A tryptophan sits on one helix of the flagellar protein FliT from a Poribacteria bacterium, among other aromatic and aliphatic side chains. This patch is part of the site addressed here by a 125-residue nanobody. All structures and binding outcomes that follow come from computation, and none has been measured.

The target sequence is MPFTHFWIMQLLTPQSDRAPVRIEGSSDAERYRNTLNRWKAASESQITALEAADWDAFGEAMTYKDEVLVAWGREGIEVATLEKAADAATRGEWAALVEAIGELDAKAADIIQRVMAELRGSLRQFEFERRVMRSYQSLPEQVTPSYHDKKY

The starting nanobody is EVQLVESGGGLVQPGGSLRLSCAASGVTSNIILMGWFRQAPGKGREFVATHSNRPGLERTNYADSVKGRFTISRDNAGNSVYLQMNSLRAEDTAVYYCLFLELGRVGSPLFVQYWGQGTQVTVSS

Here is the predicted structure of the unmutated complex.
């Protein structure tokens, strides 16, 4: 599925031409899978943006994540019901996506902390705090903290 | 378990106002979006309003049919969401449901939705 390619093309489109975020899929299970993939791709773009010191691209991906949340809220999909109906292979696929997202977001958190430490006392620190830290600090802790605390 | 209780519905004349409340219990720090939906008799569920529960990146969204008349808000603790409904019209008659959206943790589903049981709003002369 070229879901990552489609998402990247949306980010490269000028803001005034970008289509509103919609949850795509022929079934609720497919919509959930596609939404997990969109979130994962956004997390991957954020890591790329941080590594390139492209704070604008980071902020755009954060705005996109917020739009995904709003669109998901409109769908009224009960994930617990989906999991009861799904076979083990499908539930395993979803769990792997959630875990990958958690790892990506933990990696982004580590990069942000290192960039903060390296920029301390510089004029660049102001721009990083405005574009990255404020939007990042507003994210709730996602699938990340339990990942490091889990044993076996 | 998160449980949501709506209140504030009732019978009101056209042009009147109502304030809906939704109180949550069992809420975790992972609730990231709150909202209101409504369902009129014989119709499907309709989006009304959402509020992103993230300091510094807070956003509200409204259906076009309610924009300028309805205002969504929340308390500082994030355990309650409100809908101020002004200039009510007969077409606003519906059961109103609140929504809380949770981002899950590792080993749990992501994007979990919690719904209330609904509160009736009737706009009639």
């Amino acid at each position: 599925m070229p879901f990552t390619h489609f998402w990247i093309m949306q980010l490269l489109t000028p803001q005034s031409d970008r289509a509103p975020v919609r949850i795509e899929g022929s079934s609720d299970a497919e919509r959930y899978r596609n939404t997990l993939n969109r979130w994962k791709a956004a997390s991957e773009s954020q890591i790329t943006a941080l590594e390139a010191a492209d704070w604008d691209a980071f902020g755009e991906a954060m705005t996109y994540k917020d739009e995904v949340l709003v669109a998901w809220g409109r769908e009224g999909i009960e994930v617990a019901t989906l999991e009861k109906a799904a076979d083990a292979a499908t539930r395993g696929e979803w769990a792997a996506l959630v875990e990958a997202i958690g790892e990506l977001d933990a990696k982004a958190a580590d990069i942000i902390q290192r960039v903060m430490a390296e920029l301390r006392g510089s004029l660049r620190q102001f721009e990083f705090e405005r574009r990255v830290m404020r939007s990042y600090q507003s994210l709730p802790e996602q699938v990340t903290p339990s990942y490091h605390d889990k044993k076996y | 378990e998160v449980q949501l209780v709506e209140s504030g519905g009732g019978l009101v004349q056209p042009g009147g106002s109502l304030r809906l409340s939704c109180a949550a219990s069992g809420v975790t720090s992972n609730i990231i979006l709150m909202g209101w939906f409504r369902q009129a008799p014989g119709k499907g569920r309709e989006f009304v309003a959402t509020h992103s529960n993230r300091p510094g990146l807070e956003r509200t969204n409204y259906a076009d049919s309610v924009k300028g008349r309805f205002t969504i808000s929340r308390d500082n603790a994030g355990n309650s969401v409100y809908l101020q409904m002004n200039s009510l019209r007969a077409e606003d008659t519906a059961v109103y449901y609140c929504l809380f959206l949770e981002l899950g943790r590792v080993g749990s589903p992501l994007f979990v939705q919690y719904w209330g049981q609904g509160t009736q709003v009737t706009v009639s002369s």

Numbering runs sequentially along each chain rather than by an antibody scheme. That tryptophan is the target's Trp39, and the binder's CDR3 loop lies against it, while CDR2 meets the target's acidic Asp66. Each trial alters the template, the best design so far.

## Trial 1: Positions 106, 111 and 113

Could Val106Tyr, Phe111Asp and Gln113Glu, all in CDR3, weaken the interaction? Yes, the prediction is that they do, and no reliable pose emerges.

In the template, Phe111 nestles among the target's Tyr32, Thr35, Leu36, Trp39, Leu69 and Trp72. Gln113 hydrogen-bonds to the backbone of that Trp72, while Val106 only grazes the target. Burying a charged aspartate among oily side chains is a plausible cost, although the three effects cannot be separated.

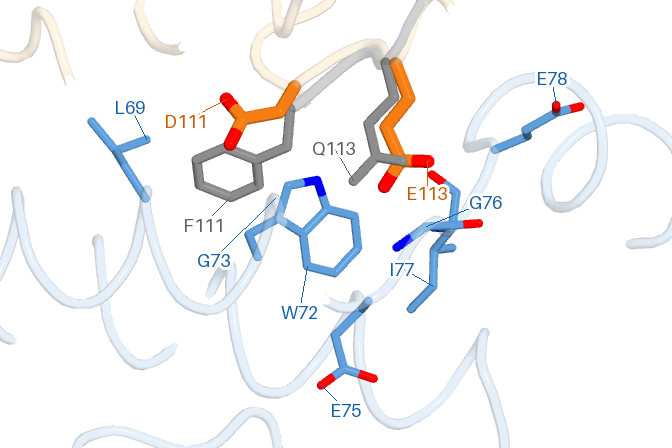
Phe111Asp and Gln113Glu on the earlier pose near the target's Leu69, Trp72 and Gly76, with old side chains gray, new ones orange and target residues blue. Only one of the repeated predictions is pictured each time, with dashes for its possible hydrogen bonds; the text goes by what most predictions agree on, which may be fewer bonds.

## Trial 2: Positions 52, 103 and 104

Do Ser52Asn, Leu103Arg and Gly104Tyr bring a gain in affinity? No, predicted affinity falls, and the binder's placement becomes uncertain.

Ser52 in CDR2 hydrogen-bonds to the target's Asp66. In CDR3, Leu103 rests on the target's Trp39 and Gly104 skims its Gln142. A longer side chain could misplace the hydrogen bond, arginine puts charge at a nonpolar contact, and tyrosine restricts the backbone more than glycine. Any of these might contribute.

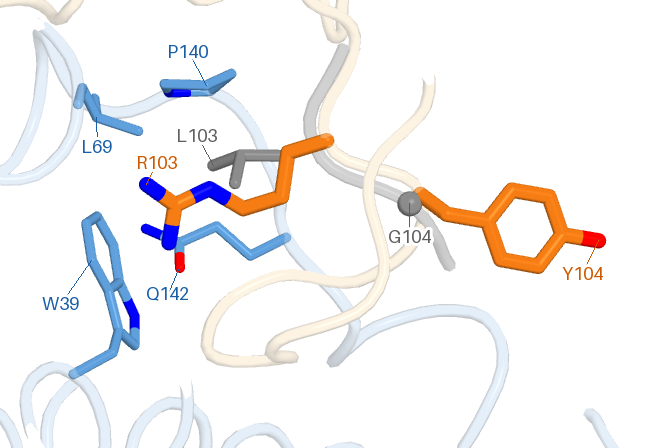
Leu103Arg and Gly104Tyr on the earlier pose, with the target's Trp39, Leu69 and Gln142.

## Trial 3: Position 50

Is it true that Thr50Glu leaves binding unaffected? No, binding is expected to drop.

This CDR2 threonine just brushes the target's Val70, and the glutamate variant has no dependable pose. So light a contact explains little, though a longer, charged side chain may fit poorly beside valine.

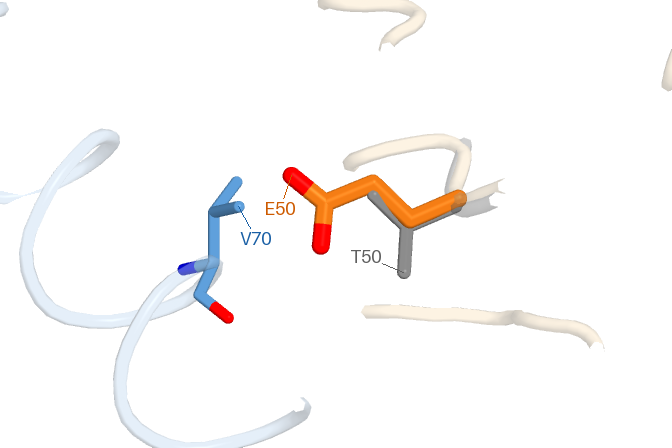
Thr50Glu on the earlier pose, beside the target's Val70.

## Trial 4: Positions 104, 109 and 110

How would you characterise binding after Gly104Pro, Pro109Gly and Leu110Gly? It is predicted to be impaired, with no settled pose.

The template's Pro109 leans on the target's Val79 and Glu83. Leu110 touches the target's Leu36 and Val98, and its backbone hydrogen-bonds to Tyr32. Two glycines remove that side-chain packing and probably loosen CDR3, while proline constrains a formerly flexible position. No single change can take the blame.

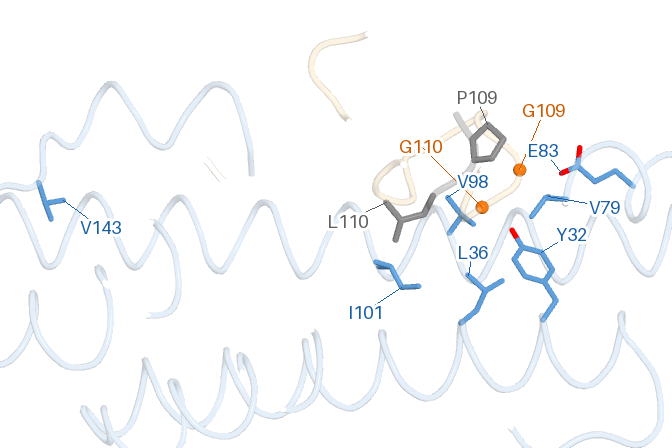
Leu110Gly and Pro109Gly, with the target's Tyr32, Leu36, Val79, Glu83 and Val98.

## Trial 5: Position 105

Does Arg105Tyr make this a better binder? Yes, in the model it does, and the variant becomes the template.

The CDR3 arginine hardly reaches the target's Val98. Tyrosine lies against the target's Ile101, Gly102 and Gln142 and hydrogen-bonds to its Asp105. A flat ring with a polar tip seems well suited to a helix surface that ends in a carboxylate. Nearby, the binder's Leu110 gains contact with Trp39, although Phe111 loses its packing on Tyr32 and Leu36 and its backbone bond to Trp72.

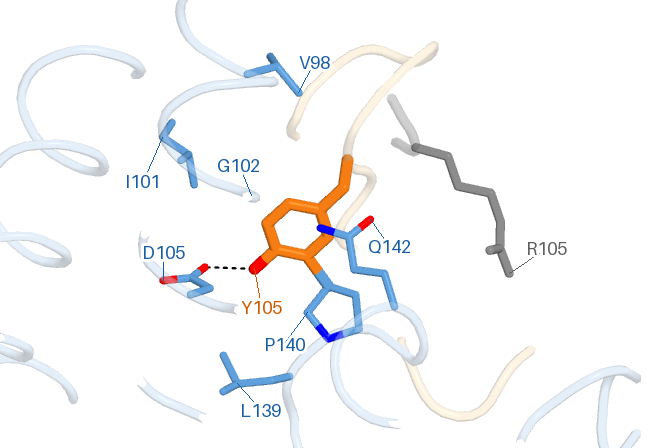
Arg105Tyr, with the target's Val98, Ile101, Gly102, Asp105 and Gln142.

## Trial 6: Positions 101, 105 and 106

Would a variant with Leu101His, Tyr105Glu and Val106Gly bind better or worse than the template? Worse, by prediction, and it cannot be placed reliably.

The binder's Leu101 lightly touches the target's Leu69, Trp72 and Gly73, and Val106 grazes its Val98. Glutamate removes the ring at 105 and may bring negative charge near the target's Asp105. That is a reasonable suspect, but the other two CDR3 changes could also matter.

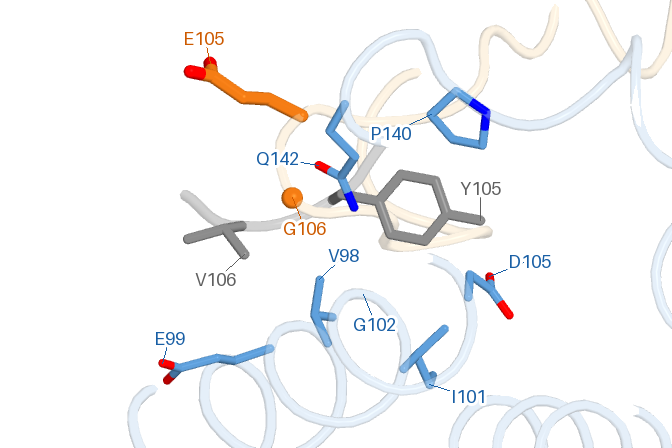
Tyr105Glu and Val106Gly on the earlier pose, with the target's Val98, Ile101 and Asp105.

## Trial 7: Position 33

Could Leu33Phe weaken the interaction? Yes, modelled binding is weaker.

This CDR1 leucine touches the target's Leu69 and Val70, whereas phenylalanine keeps only Leu69. The pose shifts, trading several contacts: the binder's Arg59 gains a hydrogen bond to Thr63, for example, while its Ile32 leaves Leu69. The larger ring may push the binder out of place.

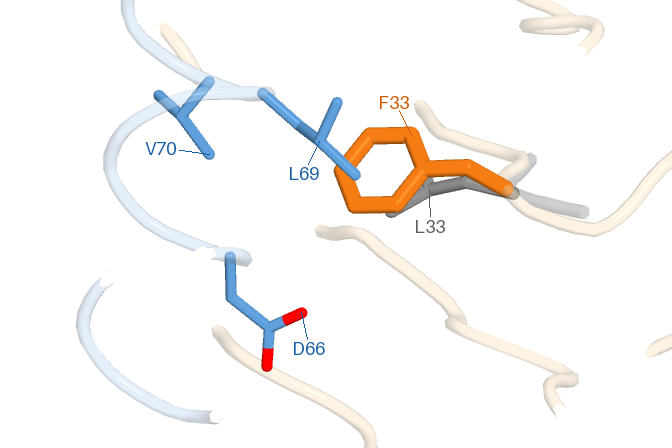
Leu33Phe with the old binder laid onto the new pose, near the target's Asp66, Leu69 and Val70.

## Trial 8: Position 30

Is Asn30Leu an affinity-raising change? No, computed affinity falls sharply, and no trustworthy pose remains.

Asn30 in CDR1 rests against the target's Pro140, a contact that does not explain so large a loss. Asparagine can support loop shapes that leucine cannot, which is one possible reason.

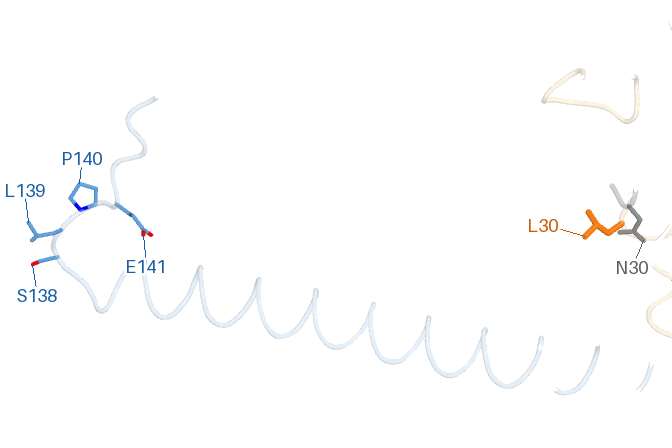
Asn30Leu, with the target's Ser138, Leu139, Pro140 and Glu141.

## Trial 9: Position 110

Is it true that Leu110Gly alone leaves binding unaffected? No, predicted binding drops and the pose is unresolved.

Leu110 now sits against the target's Leu36, Trp39 and Ile101, with its backbone bonded to Tyr32. Glycine could still make that bond but has no side chain to bury. This template appears to rely on the leucine's packing.

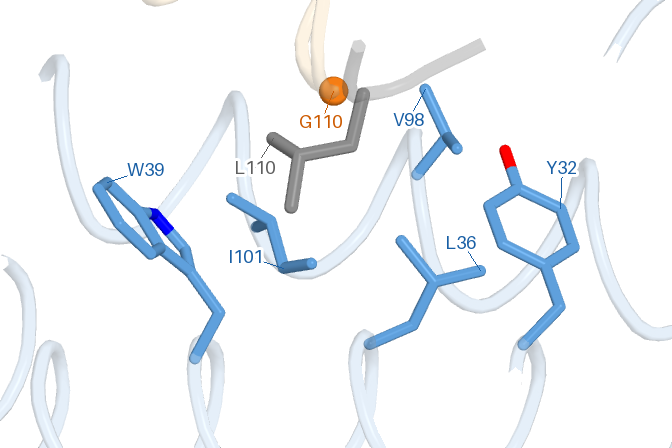
Leu110Gly, with the target's Tyr32, Leu36, Trp39 and Ile101.

## Trial 10: Position 111

How does binding fare with Phe111Leu? It is predicted to be severely impaired, with no credible pose.

Phe111 lies among the target's Thr35, Trp39, Leu69 and Trp72. Leucine is also hydrophobic, but it is smaller and lacks a flat face to set against tryptophans. In this template, being nonpolar seems insufficient.

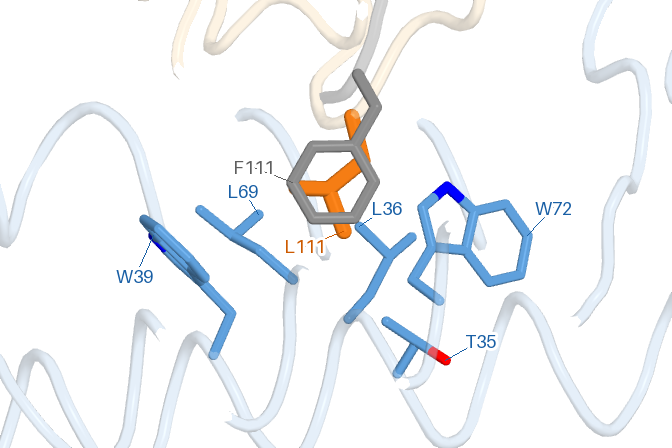
Phe111Leu, with the target's Thr35, Trp39, Leu69 and Trp72.

## Trial 11: Position 113

Does Gln113Asn make a better binder? Yes, according to the prediction, and it is carried forward as the template.

Gln113, near the end of CDR3, by now hydrogen-bonds to the backbone of the target's Ile77. Asparagine keeps that bond and adds contact with Glu78. As the pose shifts, the binder's Trp115 hydrogen-bonds to Glu78 and its Leu101 settles on Leu69. The shorter amide may draw this target loop closer.

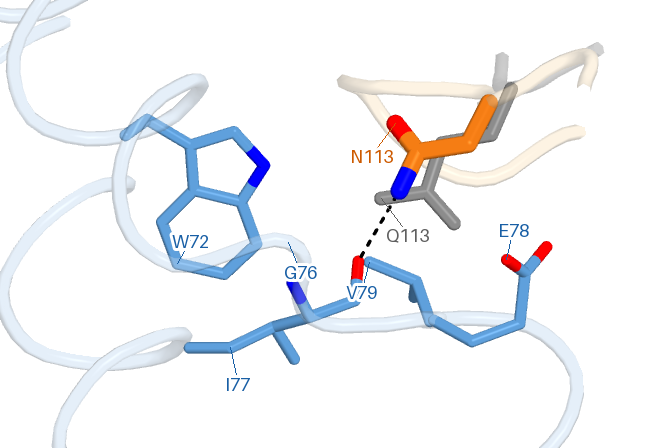
Gln113Asn, with the target's Gly76, Ile77 and Glu78.

## Trial 12: Position 111 alongside Asn113

Would Phe111Leu bind better or worse than this new template? Far worse, the model says, again without a reliable pose.

The phenylalanine still contacts the target's Thr35, Trp39, Leu69 and Trp72. The gain from Asn113 apparently cannot offset losing the ring.

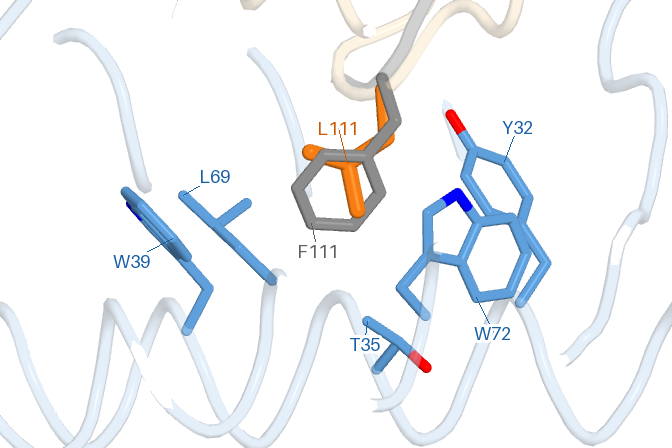
Phe111Leu, with the target's Tyr32, Trp39, Leu69 and Trp72.

## Trial 13: Positions 54, 55 and 103

Could Arg54Tyr, Pro55Tyr and Leu103Phe weaken the interaction? That is unlikely: they are predicted to strengthen it greatly, and all three enter the template.

In CDR2, Arg54 touches the target's Met62 and forms a salt bridge with Asp66. Tyr54 replaces the bridge with hydrogen bonds to Asp66 and the Met62 backbone, and lies against Trp39, Met62, Lys65 and Leu69.

The binder's Pro55 touches only the target's Ser138. Tyr55 reaches in among Phe58, Met62, Ala108, Ala109 and Ile112, and hydrogen-bonds to Gln46, Lys65 and Asp105. Such a pocket, with oily walls and polar partners, suits a ring carrying a hydroxyl.

In CDR3, Phe103 keeps the leucine's contact with the target's Trp39 and adds Leu69. The pose also shifts, so the gain belongs to the three changes together.

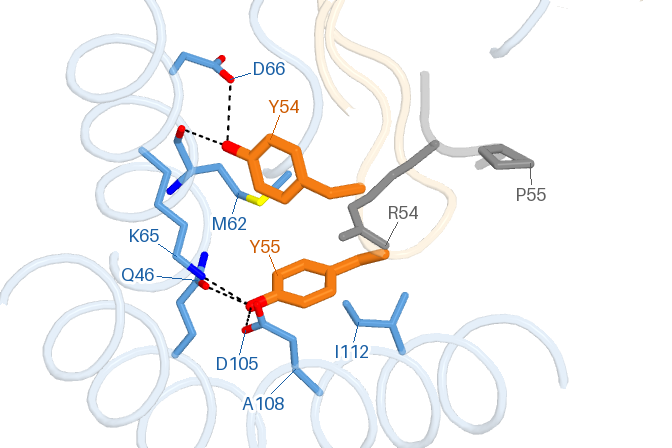
Pro55Tyr and Arg54Tyr with the old binder laid onto the new pose, among the target's Gln46, Met62, Lys65, Asp66 and Asp105.

## Trial 14: Positions 102, 111 and 112

Do Glu102Val, Phe111Leu and Val112Tyr raise affinity? No, they lower it in the model.

Neither residue at binder position 102 makes a lasting contact. Tyr112, unlike valine, reaches the target's Val79 and Ala80 and hydrogen-bonds to Glu83. However, Phe111 spans the target's Tyr32, Thr35, Leu36, Trp39, Val68, Leu69 and Trp72, while in the shifted pose leucine manages only Leu36 and a backbone bond to Tyr32. That loss may outweigh the new contacts.

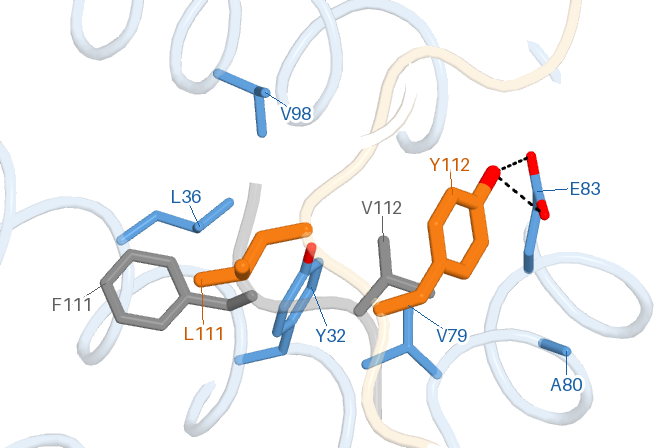
Phe111Leu and Val112Tyr with the old binder laid onto the new pose, near the target's Tyr32, Leu36, Val79 and Glu83.

## Trial 15: Positions 101, 110 and 111

Is it true that Leu101Ile, Leu110Gly and Phe111Leu leave binding unaffected? Yes, predicted binding is essentially the same, and the template stays as it is.

Ile101 preserves the contact with the target's Leu69. Gly110 only skims Tyr32 and Val98, and Leu111 keeps just Leu36 and Trp72. The pose shifts, bringing the binder's Ile32 onto Trp39 and its Leu57 onto Met133.

These contacts do not fully explain why two previously costly changes are tolerated. The enlarged CDR2 interface may help, but trial 14 has it too, so the particular combination in CDR3 probably matters as well.

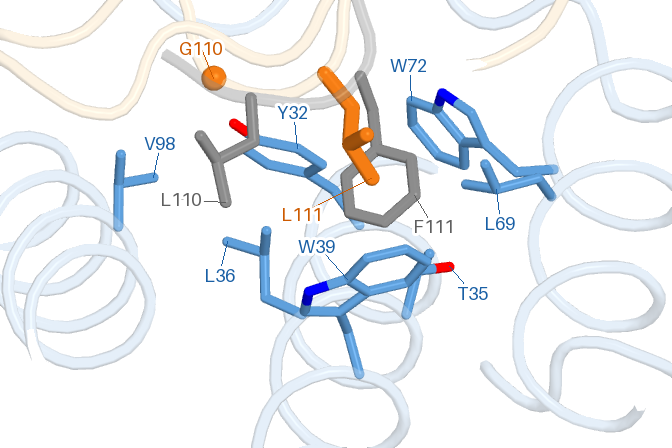
Phe111Leu and Leu110Gly, with the target's Tyr32, Leu36, Trp39 and Trp72.

## What the target asks of a binder

The best design comes from trial 13 and carries Arg54Tyr, Pro55Tyr, Leu103Phe, Arg105Tyr and Gln113Asn. It is predicted to bind far better than the starting nanobody, with a confidently modelled interface.

Its sequence is EVQLVESGGGLVQPGGSLRLSCAASGVTSNIILMGWFRQAPGKGREFVATHSNYYGLERTNYADSVKGRFTISRDNAGNSVYLQMNSLRAEDTAVYYCLFLEFGYVGSPLFVNYWGQGTQVTVSS

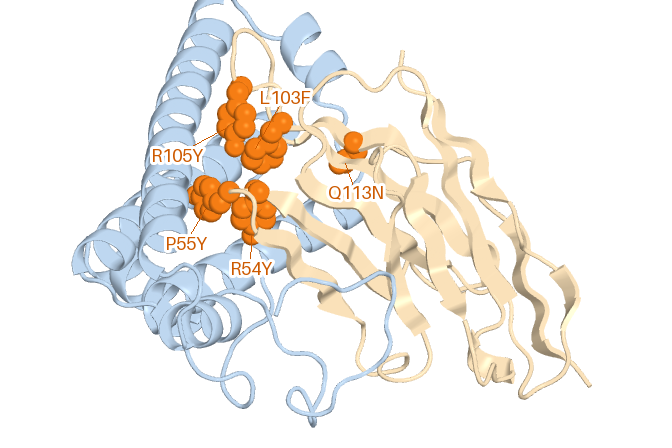
The final complex, with the target pale blue, the binder pale orange and side chains that differ from the start as orange spheres.

The predictions favor aromatic rings spread over two loops. In CDR2, they favor tyrosines at 54 and 55, tested together with Phe103, which cover the target's Met62 and hydrogen-bond to its Asp66 and Asp105. The binder's Ser52, Arg59 and framework Asn61 add polar contacts with Asp66.

In CDR3, they favor Tyr105 beside the target's Asp105, and hydrophobic Phe103, Leu110 and Phe111 around its Leu36, Trp39, Leu69 and Trp72. Shrinking 110 or 111 usually costs predicted affinity, though one combination tolerates both. Asparagine is preferred to glutamine at 113, although it has no clear contact in the final pose.

The predictions argue against glutamate at 50, leucine at 30 and phenylalanine at 33. More tentatively, since these changes come only in groups, they also discourage arginine at 103 and acidic side chains at 105 and 111.